Target, the DUF3263 domain-containing protein from Pseudoclavibacter: MINARARALLEFEAANPGRDLPKLDKIRRLGLTPEGYESRLEQLVADVDVMAEYPELVYRYWNQRRENGSRR

Starting antibody Fv, numbered sequentially along each chain: VH: EVQLVQSGAEVKKPGESLKISCKGSGYIFTEALTGWVRQMPGKGLEWMGIIIAEFNLIRYSPSFQGQVTISADKSITTAYLQWSSLKASDTAMYYCARYELTPGQLKADLWGQGTLVTVSS VL: DIVMTQTPLSSPVTLGQPASISCRSSQSLTRSNRVRQLSWLQQRPGQPPRLLIYEKSKRFSGVPDRFSGSGAGTDFTLKISRVEAEDVGVYYCMQNLVLPNTFGGGTKVEIK

This is the structural model for those sequences.
């Protein structure tokens, strides 16, 4: 089950893919550090309820990590 | 060949324990998820739960939470469904299914042949 | 849980004639611009389920083109354009939007 706070972050990520500077500015305007945002996202993409409801987001997240072969 | 092979049929008495298996082959087991589905005699399909073997994370249906244990052993690409104390109402066919994450959905695209469990006195 | 209601319970069909199976969900299976979250399964007599249709309308590998899926929101349909003897069995819809995944009650297709 996805709580309201987690859902809001997932909807933001779905609307703002990528890692450019405009996205980092938006994250800061939400009161989050880029590191805190990424830590929360990393936890969410390992959650099977999130995989079911946000398959494109989770697929893109893990696919990008495989293609780069790096820690980020 | 990509397949799920389940353990054989079981005839048990009430109160006995049981662990049935589902071995996946021909794909990367840790990149997929494994679900379990019950079909009682003459009835439809009931989703029991799913495991992410890579992280050992399990999601149960509320109807089955506390009734069964789902587990996996990555080293032999096998998922398990387990009862500590069987009841006659556990008599059913049990299927495992592979779930693959695609951009469009978490898709149950491969099914095991089923394990018939008969529990009678 | 999302309740899936499937009709009819039984669909006797003359060989070569069409069959149509309906499935209704208690909630919309569309979230914003996300892909459709409905699957159809076939279970032939004495066999495990097999995937026929995923993402509402996409045929799985090896599924004949006489099977088609359609629908929107809460109402979905599986059609078999010309029923063949091998199509005998029980058909289930399954929502894939949230866990637990849930199934319709099944529709038995049989030759009359």
């Amino acid at each position: 089950m996805i709580n309201a706070r987690a859902r809001a972050l997932l909807e933001f990520e779905a609307a703002n893919p990528g890692r450019d500077l405009p996205k980092l500015d938006k994250i800061r305007r939400l009161g989050l550090t880029p590191e805190g945002y990424e830590s929360r996202l990393e936890q969410l993409v390992a959650d099977v309820d999130v995989m079911a409801e946000y398959p494109e987001l989770v697929y893109r997240y893990w696919n990008q990590r495989r293609e780069n072969g790096s820690r980020r | 060949e990509v397949q799920l092979v389940q353990s054989g049929a079981e005839v048990k008495k009430p109160g006995e324990s049981l662990k049935i298996s589902c071995k996946g082959s021909g794909y990367i087991f840790t990149e997929a998820l494994t679900g379990w589905v019950r079909q009682m005699p003459g009835k439809g399909l009931e989703w029991m739960g799913i495991i992410i073997a890579e992280f050992n994370l399990i999601r149960y249906s509320p109807s089955f939470q506390g009734q069964v244990t789902i587990s996996a052993d990555k080293s032999i690409t096998t998922a398990y469904l387990q009862w500590s104390s069987l009841k006659a109402s556990d008599t059913a066919m049990y299927y495992c299914a592979r779930y693959e994450l695609t951009p469009g959905q978490l898709k149950a695209d491969l099914w095991g042949q089923g394990t018939l469990v008969t529990v009678s006195s | 849980d999302i309740v899936m209601t499937q009709t009819p319970l039984s669909s006797p069909v003359t060989l070569g004639q069409p069959a149509s199976i309906s499935c209704r969900s208690s909630q919309s299976l569309t979230r914003s611009n996300r892909v459709r979250q409905l699957s159809w399964l076939q279970q032939r007599p004495g066999q495990p389920p097999r995937l026929l249709i995923y993402e509402k309308s996409k045929r799985f590998s090896g599924v004949p083109d006489r099977f088609s899926g359609s629908g929107a929101g809460t109402d979905f349909t599986l059609k078999i354009s010309r029923v063949e003897a091998e199509d005998v069995g029980v058909y289930y819809c399954m929502q894939n939007l949230v866990l637990p995944n849930t199934f319709g009650g099944g529709t038995k297709v049989e030759i009359k």

Binding has not been measured, and every structure and outcome here is a computed prediction.

## Step 1: heavy L101Y+P103Y

If heavy L101Y+P103Y were made, binding would probably be severely compromised. In the parent's CDR-H3, L101 lies against target P55, V58 and Y59, while heavy P103 touches target Y59 and forms a backbone hydrogen bond with target E56. The variant cannot be placed reliably. Two tyrosines may be too bulky for this helical surface, though their effects are not separated.

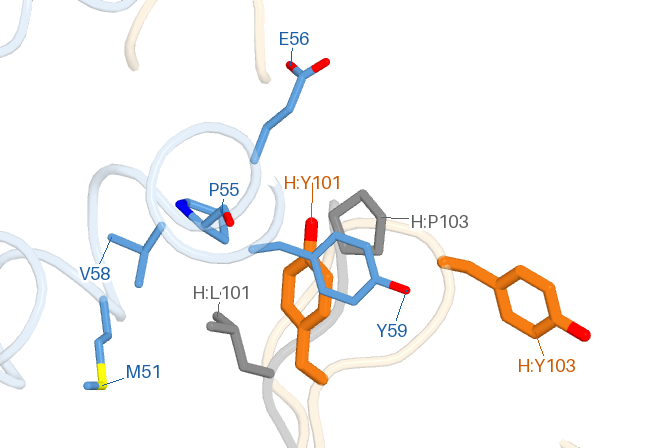
Heavy L101Y+P103Y is overlaid on the parent's pose, with old side chains gray, new ones orange and target M51, P55, E56, V58 and Y59 blue. Only one of the repeated predictions is pictured each time, with dashes for its possible hydrogen bonds; the text follows the consensus of the predictions, so the two can differ.

## Step 2: heavy L106G

Heavy L106G seems, in the prediction, to hurt binding badly. This CDR-H3 leucine rests on target A52, and without it no dependable pose emerges. Glycine probably leaves a gap and loosens the loop.

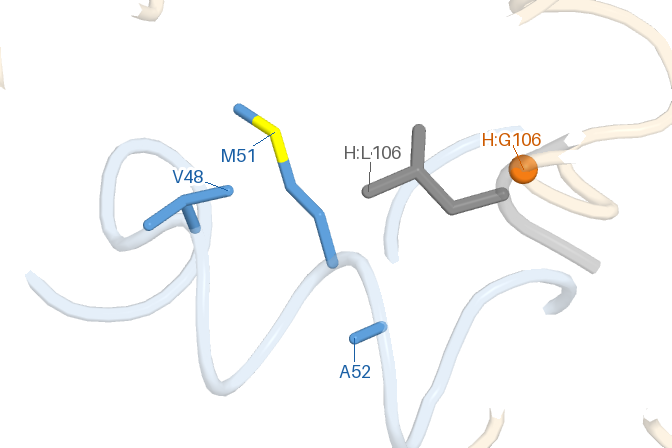
Heavy L106G is overlaid on the parent's pose beside target V48, M51 and A52.

## Step 3: heavy P103F

Predicted binding after heavy P103F is much weaker. The proline's contacts with target E56 and Y59 give way to an uncertain pose. An aromatic here is thus damaging by itself, perhaps through crowding, or because proline holds the backbone in shape for its hydrogen bond.

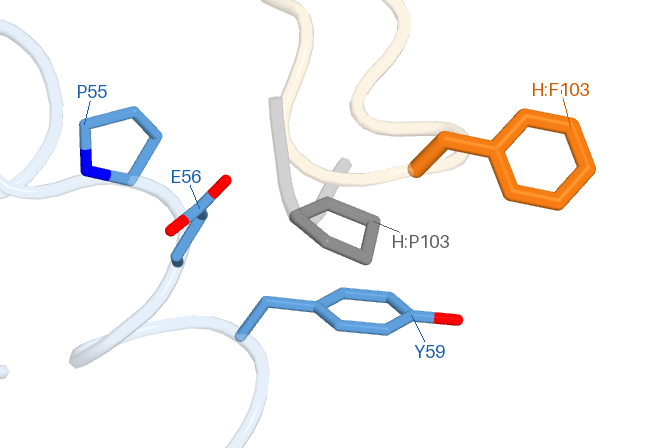
Heavy P103F is shown with target P55, E56 and Y59.

## Step 4: heavy I52N

With heavy I52N, binding would be expected to improve greatly. The CDR-H2 isoleucine makes nonpolar contact with target V48 and M51, whereas asparagine hydrogen-bonds to the backbone of target A46. Heavy L57 now reaches target A46, heavy L106 target M51 and light V98 target E53, while heavy R59 leaves target V48. A directional bond may help seat the surrounding loops. This variant becomes the parent.

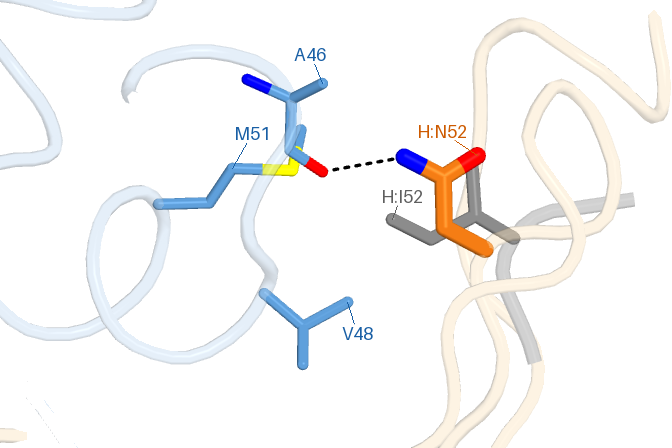
Heavy I52N is shown with target A46, V48 and M51.

## Step 5: heavy L57N

Heavy L57N appears to help modelled binding. Leucine at this CDR-H2 position leans on target A46. Asparagine instead lies against target D47 and V48 and hydrogen-bonds to the latter's backbone. The break between helices at target D47 plausibly leaves backbone groups accessible to a short amide. The edit is carried forward.

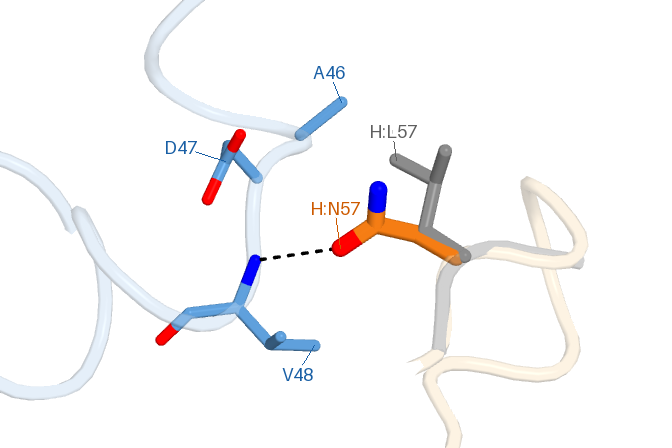
Heavy L57N appears beside target A46, D47 and V48.

## Step 6: heavy R59H + light R31L

Computed binding after heavy R59H + light R31L is far weaker. In the parent, heavy R59 in CDR-H2 forms a salt bridge with target D49, and light R31 in CDR-L1 only grazes target E53. The variant has no trustworthy placement. Removing two positive charges near acidic residues may be too costly, but neither edit can be blamed individually.

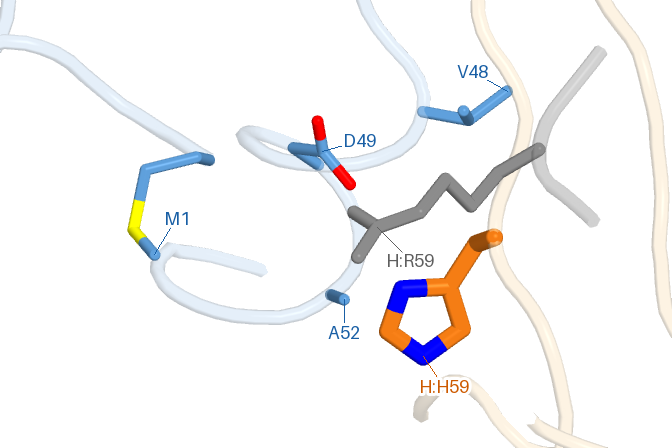
Heavy R59H is shown with target M1, V48, D49 and A52.

## Step 7: heavy L106Y + light V98F

If heavy L106Y + light V98F were made, binding would be expected to suffer greatly. Heavy Y106 keeps the contact with target A52 but trades target M51 for P55. Light F98 in CDR-L3 meets target E53 as valine does. Although heavy N52 gains target M51, heavy L101 loses target P55, V58 and Y59. The tyrosine may displace its loop neighbour, though a contribution from the light edit cannot be excluded.

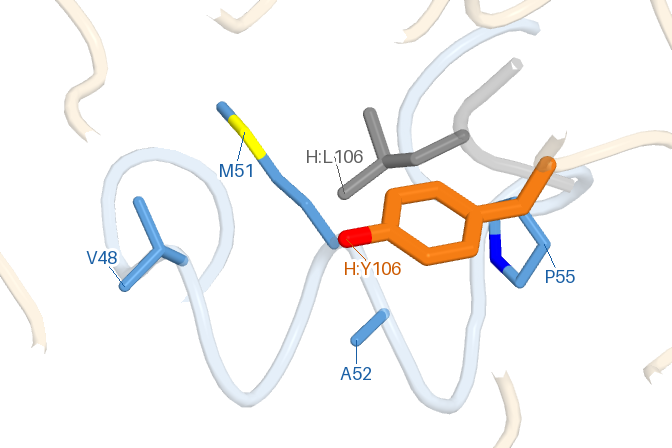
Heavy L106Y appears with target V48, M51, A52 and P55.

## Step 8: light L97V

Light L97V seems not to matter for predicted binding. Either residue at this CDR-L3 position only brushes target A52 and E53, so shortening it presumably sacrifices little. The parent stays.

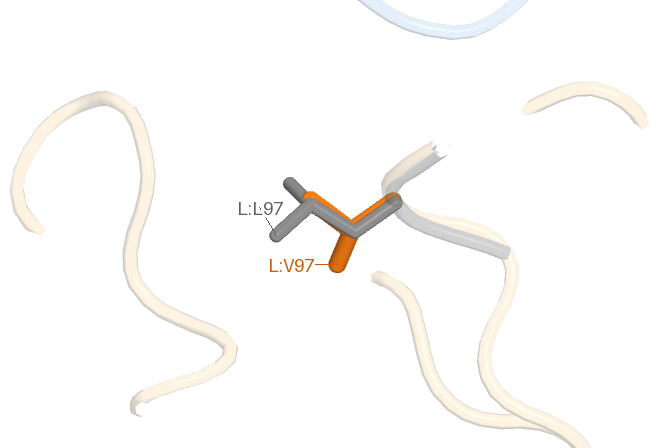
Light L97V is shown with no target residue near enough to draw.

## Step 9: heavy G104H

Modelled binding after heavy G104H is about the same. Histidine, like glycine, scarcely reaches target P55 from CDR-H3, which suggests room for a side chain but little for it to grip. Light R31 gains contact with target E53, without evident benefit. The edit is not kept.

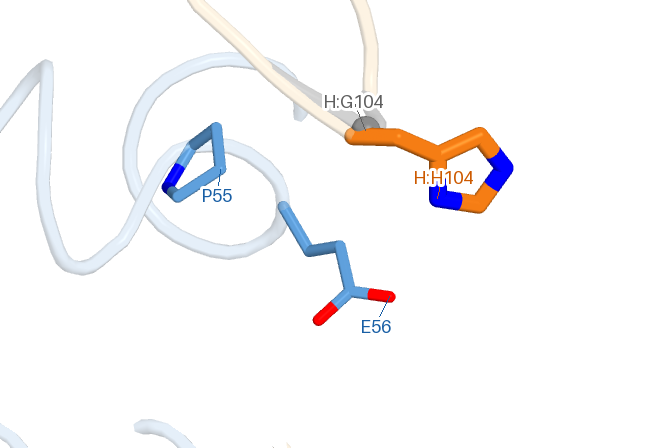
Heavy G104H appears beside target P55 and E56.

## Step 10: heavy L106V

With heavy L106V, binding would be expected to weaken. Leucine spans target M51 and A52, while valine reaches only A52. Together with the glycine and tyrosine variants, this suggests a site that suits leucine's length and shape.

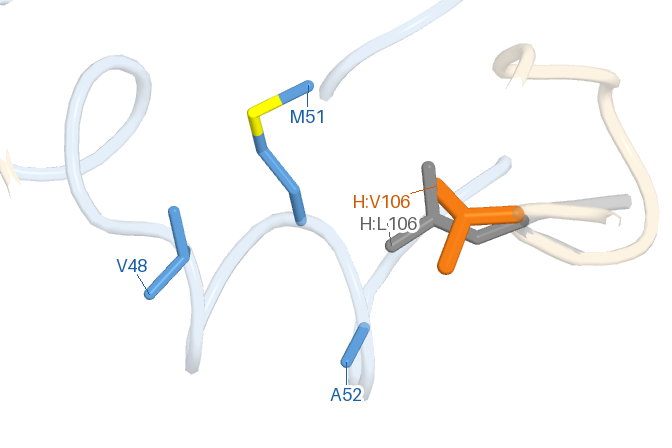
Heavy L106V is shown with target V48, M51 and A52.

## Step 11: heavy R59K

Heavy R59K appears to make little difference to computed binding. Lysine preserves the salt bridge with target D49 and also lies against that residue. One long cation apparently substitutes for the other, and the parent keeps arginine.

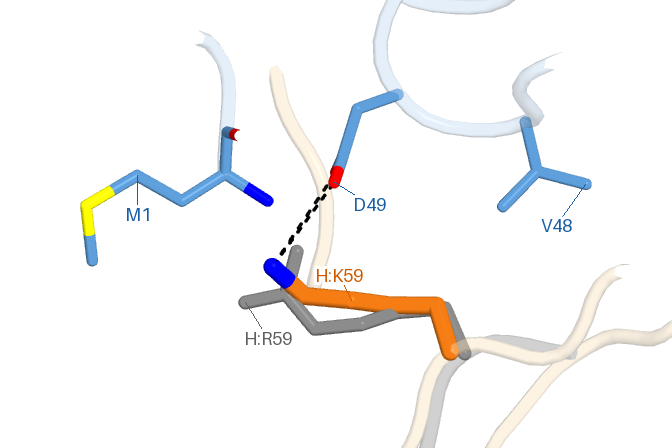
Heavy R59K appears with target M1, V48 and D49.

## Step 12: heavy T102V

Predicted binding after heavy T102V is essentially unchanged. Both residues merely skim target P55 and Y59 from CDR-H3, so swapping a hydroxyl for a methyl probably alters little at the interface. Threonine stays.

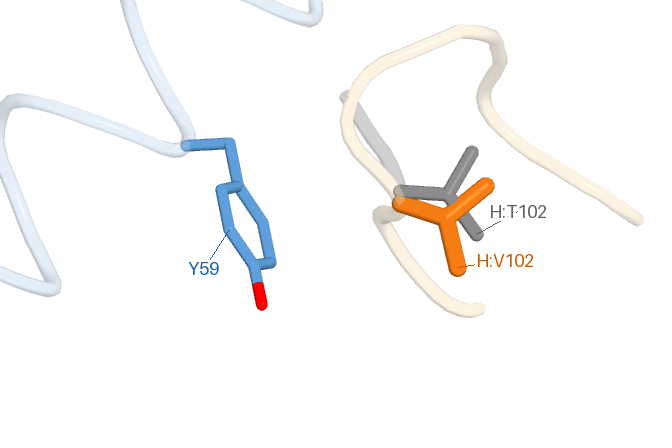
Heavy T102V is shown beside target Y59.

## Step 13: light Q37F

If light Q37F were made, modelled binding would be largely untouched. The CDR-L1 glutamine hardly meets target P55, whereas phenylalanine settles against it. Light V98 meanwhile loses target E53, which may offset the gain. The parent is retained.

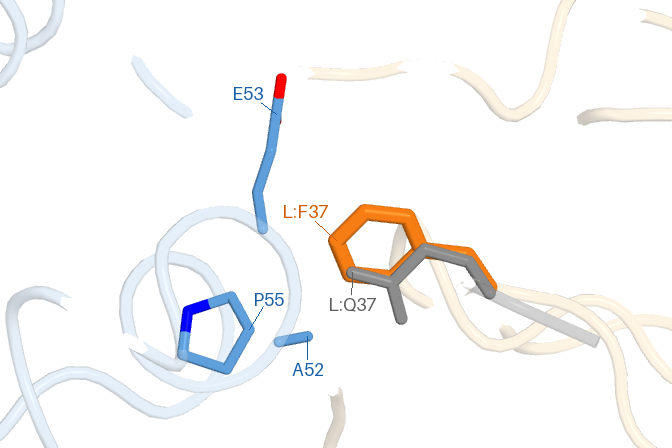
Light Q37F appears with target A52, E53 and P55.

## Step 14: heavy F55I

Heavy F55I seems to have little bearing on predicted binding. The CDR-H2 phenylalanine contacts target A46 and W62. Isoleucine keeps only the former, and heavy N57 loses target D47. Those lost contacts therefore look dispensable, but the edit is not adopted.

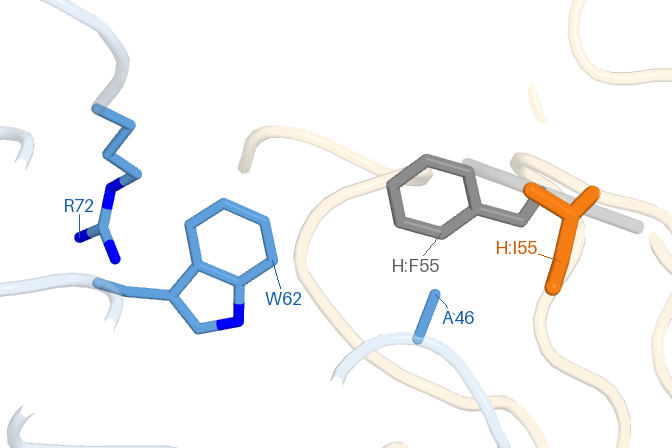
Heavy F55I is shown with target A46, W62 and R72.

## Step 15: heavy R59G + light K56G

Computed binding after heavy R59G + light K56G is stronger. Heavy G59 gives up the salt bridge with target D49 and only grazes target V48. Light position 56, in CDR-L2, has no consistent target contact before or after. Elsewhere, heavy L101 gains target M51, and light R31 lies against target E53 and hydrogen-bonds to the backbone of target A52.

Removing long side chains may let the loops settle differently, but the contacts at the edited sites do not explain the gain, and neither edit is tested alone. The salt bridge is evidently unnecessary in this combination. Both edits are kept.

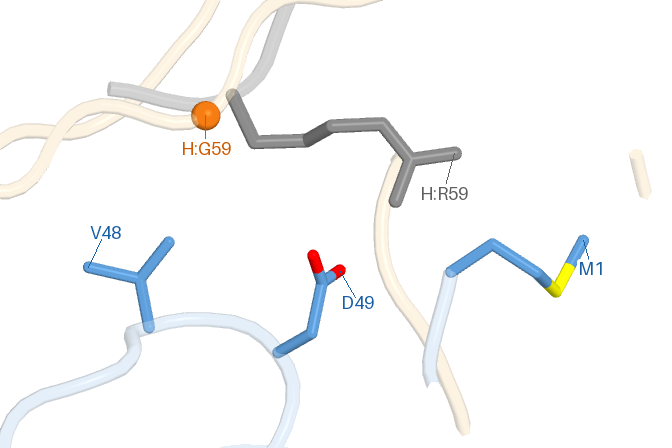
Heavy R59G appears with target M1, V48 and D49.

## The resulting design

The best design carries heavy I52N+L57N+R59G and light K56G. Its interface is modelled with confidence, and it is predicted to bind far better than the start.

Its sequence: VH: EVQLVQSGAEVKKPGESLKISCKGSGYIFTEALTGWVRQMPGKGLEWMGIINAEFNNIGYSPSFQGQVTISADKSITTAYLQWSSLKASDTAMYYCARYELTPGQLKADLWGQGTLVTVSS VL: DIVMTQTPLSSPVTLGQPASISCRSSQSLTRSNRVRQLSWLQQRPGQPPRLLIYEGSKRFSGVPDRFSGSGAGTDFTLKISRVEAEDVGVYYCMQNLVLPNTFGGGTKVEIK

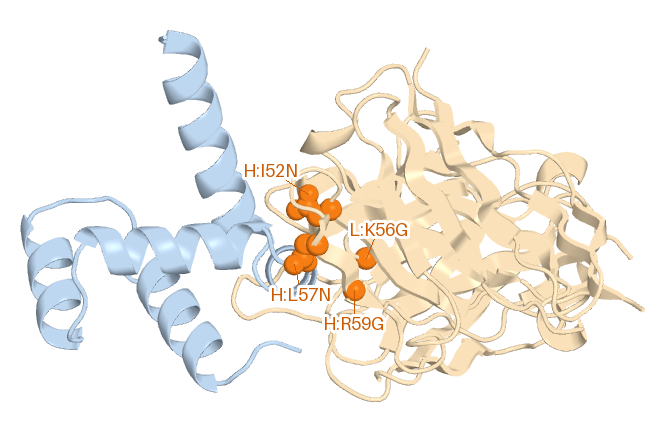
The whole final complex is shown with the target pale blue, the binder pale orange and side chains that differ from the start as orange spheres.

## What the target wants

The predictions favor medium-sized nonpolar side chains over target V48, M51, A52, P55, V58 and Y59. Heavy L101, P103 and L106 cover much of this surface, with P103 also bonding to the backbone of target E56. Single edits support proline at heavy 103 and leucine at heavy 106, while heavy 101 is tested only in a pair. Heavy L33, heavy I50 and light L99 surround target V48, and heavy E31 forms a salt bridge with target R66, but these positions are untested.

Around target A46 to V48, the predictions favor short amides that bond to backbone. Asparagine gives a large gain at heavy 52 and a further one at heavy 57. Light R31 also bonds to backbone in the final design, at target A52 and E53, and seems worth keeping, though no edit isolates it.

Heavy 55, 102 and 104 and light 37 and 97 tolerate the substitutions tried without benefit, and heavy 59 need not pair with target D49, at least alongside light K56G. The predictions argue against shortening heavy L106 or placing an aromatic at heavy 103. On the less direct evidence of paired edits, they also discourage tyrosine at heavy 101 or 106, and heavy R59H combined with light R31L.